Our starting design is a 63-residue minibinder with two helices, set against an integrase family protein from Mycobacteriales. Its second helix lies along a largely hydrophobic stretch of the target, while its first adds a little packing and a salt bridge.

The target: MQHHELLPPRDPWLPRFEHWIEDKLDGLPTEVAQPARHFATWHHLRRIRQIADSGQDTQPAVRSAKQEITETVKFLSWLHEAHGRTIQTCTQHDVDQWIAAGPTTRHAIRTFLVVSKRTKLNTTVTLDPRYAQTCPALTQDQRIAWIGELVTTRSEALPYRVAGVLILLYAQPLKGIVRTRTADIADGDPMTIIFGRHPVDVPEPFAELVRELLHSRTNLRTSDDDNPWLFPGTHAGHHLHPDTIMHRLRHLGLSNLGARNSALDDLVVECPPPVVADALGYSHQVAFNHAEHSAGTWARYTGRRIR

The starting binder: SIKKSIKRLRIQIAKVEKELKKLEDDDDDDGDNNKLYQIYKFIKKRLKNMLKIAKDFLKKLKK

Backbone model:
């Protein structure tokens, strides 16, 4: 039960937000205004009224709602004007095009797309959470600082520190990391790890972490002695689930997607695949696949033209 | 463009060299600073190799 024995100030943000909605939608085509109004009213205003009824400050929720409604109106207006489509006829290509062609603030349409799916307004489109798709890439200063942190401190358990450095130093995806076999590691001078078909050098401080991880595996008292994975899971013969690594690194404040994007974005997305392969320890074929996904300039390079 | 990549590589190399300089100027050679130094040297070596390859690629464009 929500009541106040004192006569507290009314929440000033809620009435202003209601007026703002009407002003924002004024003059828009029905195909834009109607779905935006439903989103503003039945998702945001309802939620904000509940916050107000609980006695909590509504200002943060109003601020984020305004951003989401504003970006939704921009998206729906573009969809209508550029393609003659509505939210009901919107395609996955439309969403992908809108996100790719503009600033990261466009990702704020995600909640609208989720609500549209829940209310069966459009069940065919999706947009991954920001931290999975639009998470900002780390700066190179941040990337280097994170590598140092993971190597030199015990801020997290050893398997997750090793996995984090594999992302940051070699741009390895989590699915690839969990499939690293102990047989892929040669403890020589220098240590090498095979990603794909080619061994890559491991700098000695990271090699020390890898040796420590390998030795901690041999202390097991179970029948899982022949587990082939650098990252064994809880079940015999299995590897660690990539989501477990993701959650542990995110708890430290490190987005695996942002870390990988940093390794690709600042060093390699505009470089020829042989340069990428040498720098990041990829095979030439893996580097070609990355370049093709990231920049599209690869087709000209495979034609043996110097771009 | 390859010229843009060369500029980025030079900037990144300069940033890593600045961090290496800080580690060299530290009076004490503790184990964590030595580990950081070796990692930064490894990163610098990779960046310089990328720069060399990128410059060689640019030369081929001019011929």
């Amino acid at each position: 039960m929500q009541h106040h024995e004192l006569l507290p100030p009314r929440d000033p943000w809620l009435p202003r937000f209601e007026h703002w909605i009407e002003d924002k939608l004024d003059g828009l085509p029905t195909e834009v205004a109607q779905p935006a109004r439903h989103f503003a009213t039945w998702h945001h205003l309802r939620r904000i009224r509940q916050i107000a009824d609980s006695g909590q400050d509504t200002q943060p929720a109003v601020r984020s709602a305004k951003q989401e409604i504003t970006e939704t109106v921009k998206f729906l207006s573009w969809l209508h004007e550029a393609h003659g489509r509505t939210i009901q006829t919107c395609t996955q290509h439309d969403v992908d095009q809108w996100i790719a062609a503009g600033p990261t603030t466009r990702h704020a349409i995600r909640t609208f797309l989720v609500v549209s799916k829940r209310t069966k307004l459009n069940t065919t489109v999706t947009l991954d959470p920001r931290y999975a798709q639009t998470c900002p890439a780390l700066t190179q200063d941040q990337r280097i600082a994170w590598i140092g942190e993971l190597v030199t401190t015990r801020s997290e358990a050893l398997p997750y520190r090793v996995a984090g450095v594999l992302i940051l130093l070699y741009a390895q995806p989590l699915k690839g990391i969990v499939r690293t076999r102990t047989a892929d590691i040669a403890d020589g001078d220098p240590m090498t790890i095979i990603f794909g078909r080619h061994p890559v050098d491991v700098p000695e401080p990271f090699a020390e972490l890898v040796r420590e991880l390998l030795h901690s595996r041999t202390n097991l008292r179970t029948s899982d002695d022949d587990n082939p994975w650098l990252f064994p899971g809880t079940h015999a013969g299995h590897h660690l689930h990539p989501d477990t690594i993701m959650h542990r690194l995110r708890h430290l404040g490190l987005s695996n997607l942002g870390a990988r994007n940093s390794a690709l974005d600042d060093l390699v997305v505009e470089c020829p695949p042989p340069v990428v392969a040498d720098a990041l320890g990829y095979s030439h074929q893996v580097a070609f696949n990355h370049a093709e996904h990231s920049a599209g300039t690869w087709a000209r390079y495979t034609g043996r033209r110097i771009r | 463009s390859i010229k843009k990549s060369i500029k980025r590589l030079r900037i990144q190399i300069a940033k890593v060299e600045k961090e290496l300089k800080k580690l060299e100027d530290d009076d004490d050679d503790d184990g964590d600073n030595n580990k950081l130094y070796q990692i930064y040297k490894f990163i610098k070596k990779r960046l310089k190799n990328m720069l060399k390859i990128a410059k060689d690629f640019l030369k081929k464009l001019k011929k």

Every structure and binding effect here is a computed prediction, and none was measured. Each step makes swaps in the template, our best binder so far.

We begin with R to I at position 8, F to Y at position 42 and F to M at position 57. Predicted affinity falls. In the template, R8 forms a salt bridge with target E270, F42 rests on target L169, D201 and P203, and F57 meets target P272 and Y301. Isoleucine cannot keep that bridge, and both ring contacts are altered, but the variant has no reliable pose to tell us which matters.

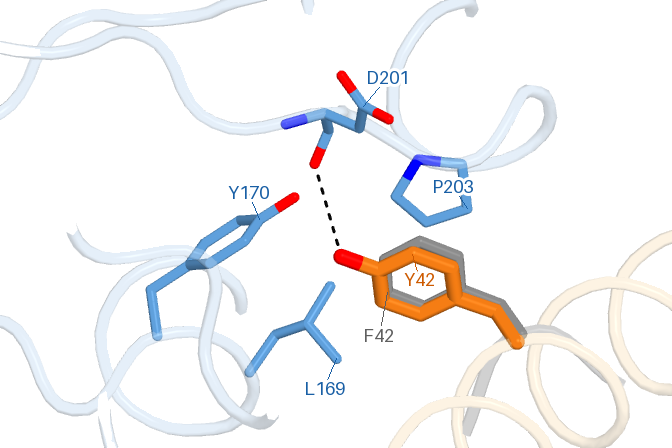
F to Y at binder position 42 near target L169, Y170, D201 and P203, with the old side chain gray, the new one orange and target residues blue. Dashes in these pictures mark polar contacts in a single prediction; the text counts only contacts that most of the models share.

Step two takes L to Y at position 36 and I to V at position 39. This binder is predicted to bind much more weakly. L36 sits against target G148 and T152, and I39 against target I147, V151 and P205. The new pose is uncertain, though valine may leave that hydrophobic patch underfilled.

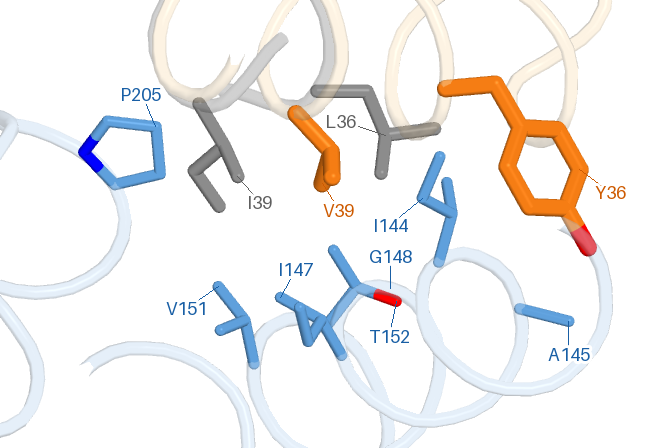
L to Y at position 36 and I to V at position 39, near target I147, G148, V151, T152 and P205.

Next come Q to K at position 38, L to F at position 47 and L to Y at position 61. Predicted affinity falls sharply. Of the original residues, only Q38 holds a lasting contact, with target P205. A charge beside proline or extra bulk elsewhere could be responsible, but without a dependable pose the contacts cannot say.

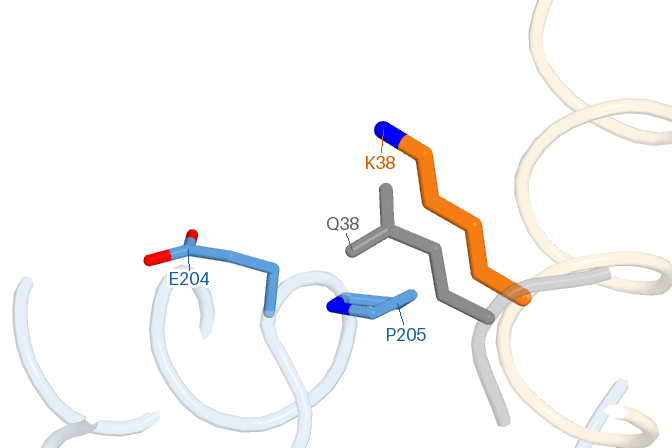
Q to K at position 38, beside target E204 and P205.

Step four pairs F to L at position 42 with F to M at position 57. Again we see a large fall in predicted affinity. The rings that met target L169 and P203 at one site and P272 at the other are gone, and no convincing pose emerges. Broad aromatic faces may suit those prolines better than aliphatic chains do.

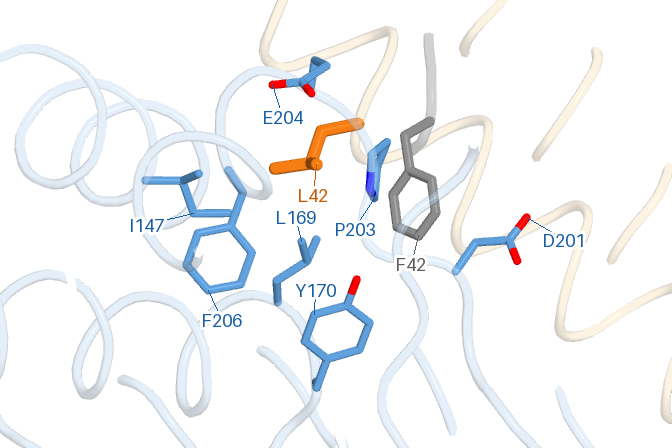
F to L at position 42, among target L169, Y170, D201 and P203.

Now we try R to W at position 46 and M to Y at position 50. The variant is predicted to bind far more weakly. R46 hydrogen-bonds to the backbone of target L169 and A279, while M50 nestles against target L267, V275 and A279. Two rigid rings may not fit where flexible chains did, although the new placement is unresolved.

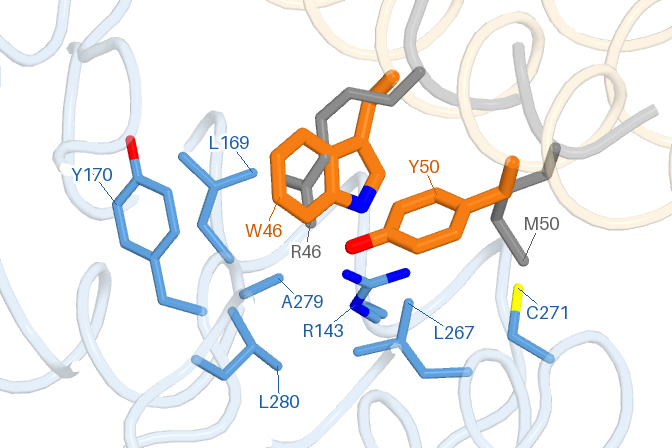
R to W at position 46 and M to Y at position 50, near target L169, L267 and A279.

Step six brings Q to E at position 12 and F to Y at position 57. Predicted affinity rises. Where Q12 simply touched target Q140, E12 hydrogen-bonds to it, and Y57 keeps the ring's contacts with target P272 and Y301. The binder shifts: S5 and L9 reach target C271, I43 reaches target I144, and L36 loses its packing. The hydrogen bond may help, though we cannot separate the swaps. Both enter the template.

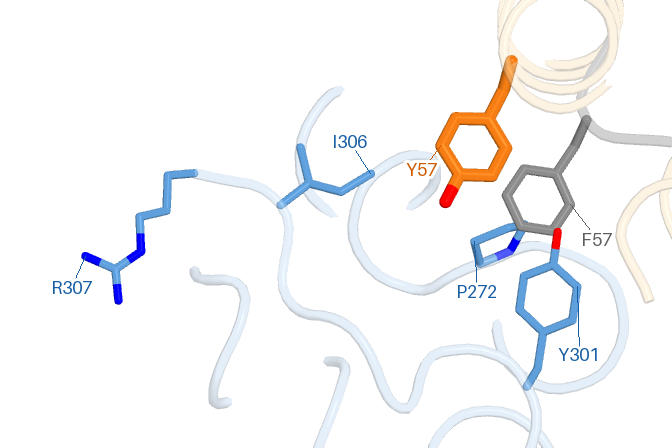
F to Y at position 57, near target P272 and Y301.

From there we take S to I at position 1 and E back to Q at position 12. The binder is predicted to bind more weakly. S1 only grazed target E270, and isoleucine finds no lasting partner. Q12 gives up the hydrogen bond, just brushing target Q140 and D266. As the pose moves, R8 loses its salt bridge and L9 its packing. This fits a useful role for E12, without proving it, and the template stays.

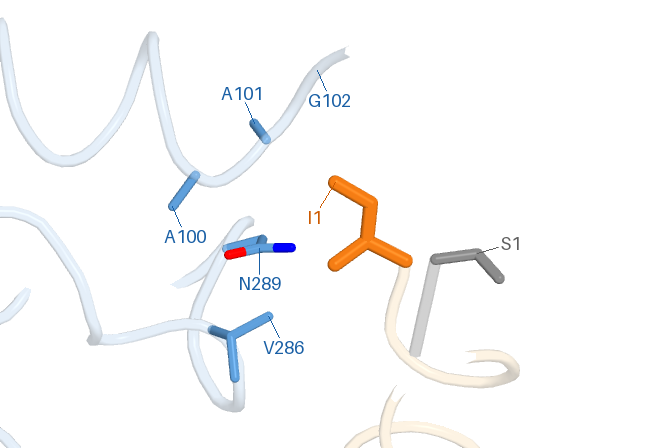
S to I at position 1, with the old binder overlaid on the new pose and target A100, A101, G102, V286 and N289 drawn.

Step eight combines R to K at position 8, Q to L at position 38 and R to Q at position 46. Here predicted affinity rises. R46 lay close to target R143, positive against positive. Neutral Q46 hydrogen-bonds to that arginine and keeps the bond to the target's L169 backbone, so relieved repulsion is a plausible explanation. L38 offers target P205 a nonpolar partner, while K8 trades arginine's salt bridges with target D266 and E270 for packing on L267. The first helix resettles, with S1 and S5 gaining hydrogen bonds to target E270 and L267. We carry all three swaps forward.

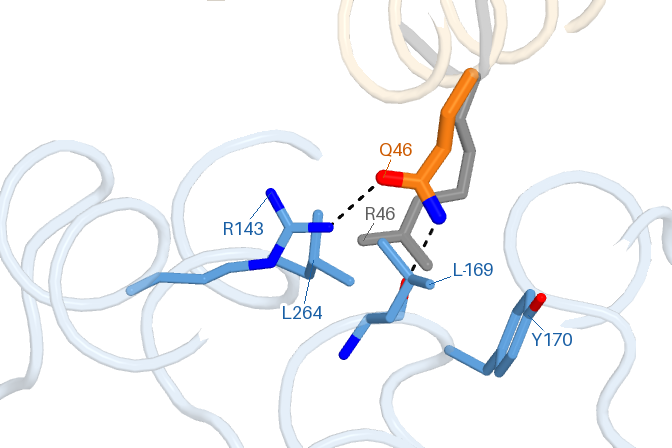
R to Q at position 46 near target R143 and L169, with the old binder overlaid on the new pose.

Then we make V to Y at position 16 and I to L at position 43. Predicted affinity falls a long way. Both original residues face target I144, V16 lightly and I43 more fully. Tyrosine could crowd this spot, or leucine's different branching could spoil the fit; the pose is too uncertain to decide.

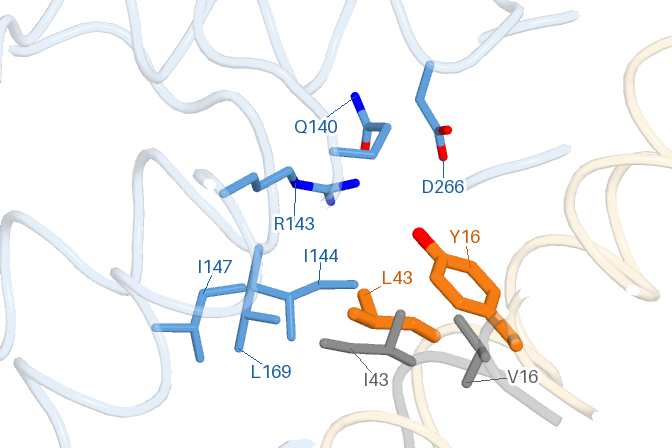
V to Y at position 16 and I to L at position 43, around target Q140, R143 and I144.

Step ten is L to W at position 36 with N to E at position 49. This design is predicted to bind more tightly. L36, by now back against target G148, becomes a ring spanning both G148 and I144. Glycine has no side chain, which probably leaves room for a broad ring, so bulk alone is unlikely to explain the earlier result with tyrosine. Binder I39 and F42 also gain target F206, while a few other contacts lapse. Position 49 has no stable target contact either way, making tryptophan the likelier contributor. Both swaps join the template.

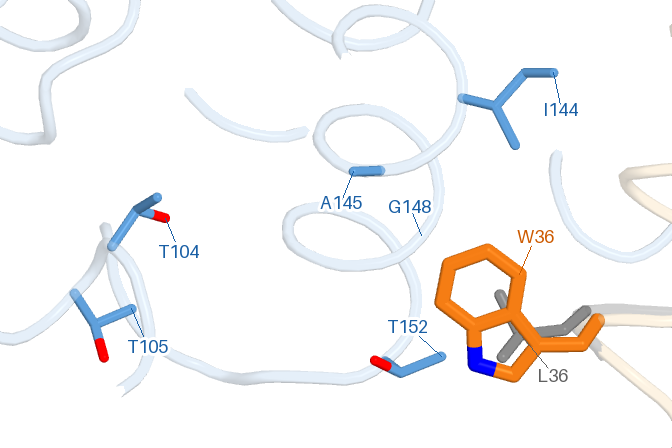
L to W at position 36, near target I144, G148 and T152.

We move to Y to M at position 40 and Q back to R at position 46. Predicted affinity falls steeply. Methionine still touches target I144, as tyrosine did. Arginine, however, abandons glutamine's bonds to target R143 and L169 and turns to L280 and Y282. The pose shifts, and binder K15 loses its salt bridge with target D141. That again suggests a neutral residue suits position 46, though losing the ring at 40 may also count.

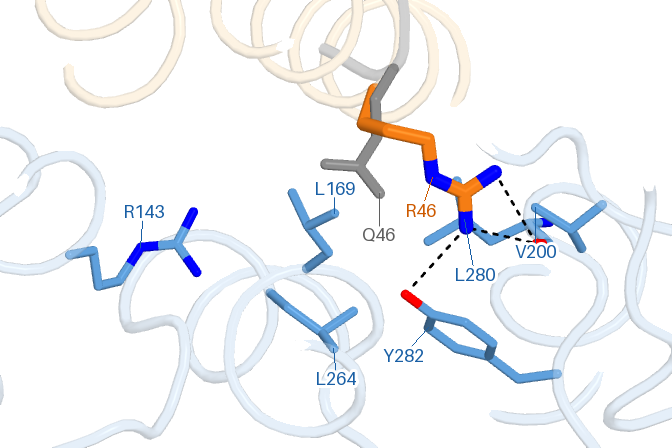
Q to R at position 46, near target R143, L169, L280 and Y282.

Step twelve makes K to I at position 15, L to R at position 47 and M to Q at position 50. The result is predicted to bind much more weakly. Isoleucine forfeits the salt bridge to target D141. L47 hardly met the target; R47 hydrogen-bonds to target Q140 but brings positive charge near R143. Polar Q50 loses methionine's packing against target L264, L267 and A279, and in the shifted pose K8 loses a salt bridge it had formed with target D266. Any of these could contribute.

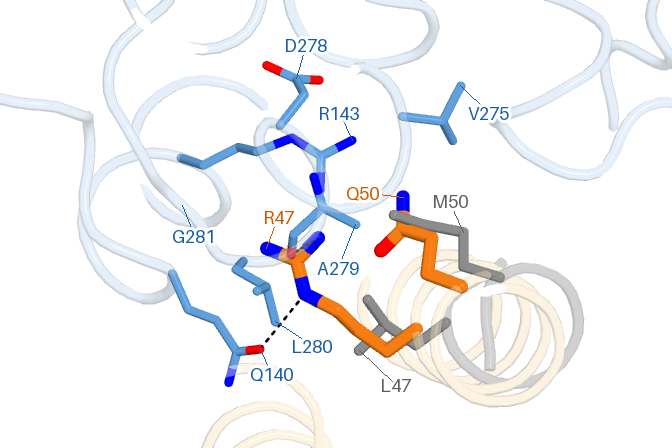
L to R at position 47 and M to Q at position 50, near target Q140, R143 and A279.

Now consider N to Y at position 34 and I to V at position 53. Predicted affinity is about the same. Neither residue at 34 engages the target steadily, and valine retains isoleucine's contacts with target D278 and A279. Binder K35 slips off target P205 at no evident cost. We keep the template.

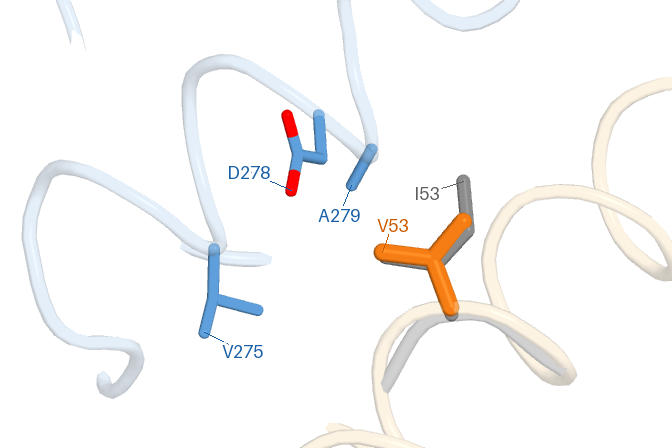
I to V at position 53, beside target V275, D278 and A279.

Step fourteen takes K to R at position 4 and D to N at position 32. Predicted affinity holds roughly level. R4 turns lysine's packing against target E270 into a salt bridge, and N32 settles onto target T152, which aspartate only skimmed. The new contacts bring no clear benefit, perhaps because water competes for such polar groups, so the swaps are left behind.

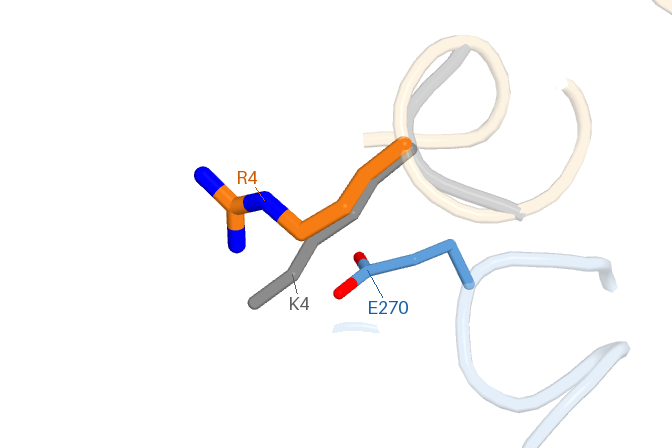
K to R at position 4, beside target E270.

The best design is therefore the template from step ten, carrying K8, E12, W36, L38, Q46, E49 and Y57. It is predicted to bind far more tightly than the start, and its modelled interface is a confident one.

The final binder: SIKKSIKKLRIEIAKVEKELKKLEDDDDDDGDNNKWYLIYKFIKKQLKEMLKIAKDYLKKLKK

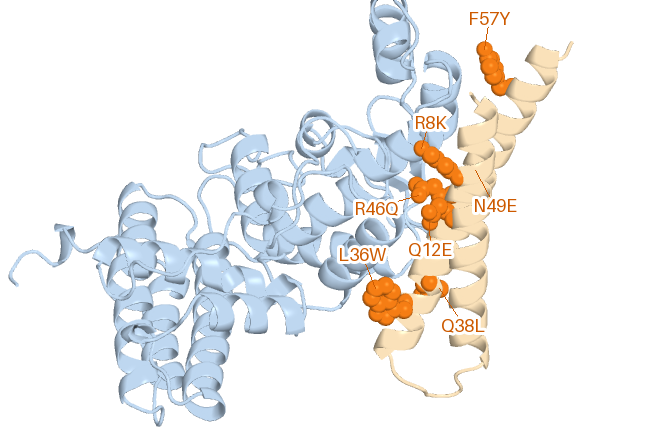
The whole final complex, with the target pale blue, the binder pale orange and side chains that differ from the start as orange spheres.

So what does this target want? Remembering that swaps always came in groups, the predictions favor a hydrophobic face on the binder's second helix. That means tryptophan at 36 over target I144 and G148, with Y40 and I43 also on I144; leucine at 38 and isoleucine at 39 around target P205; phenylalanine at 42 against target L169 and P203; methionine at 50 against target L264, L267 and A279; and a ring at 57 on target P272. Position 53 appears to accept isoleucine or valine.

They also favor well-placed polar groups: neutral glutamine at 46 for target R143 and the L169 backbone, glutamate at 12 by target Q140, and lysines at 8 and 15 for target D266 and D141. On the same predictions, avoid positive charge near target R143, smaller side chains at 39 and 42, and polar or bulky replacements at 50.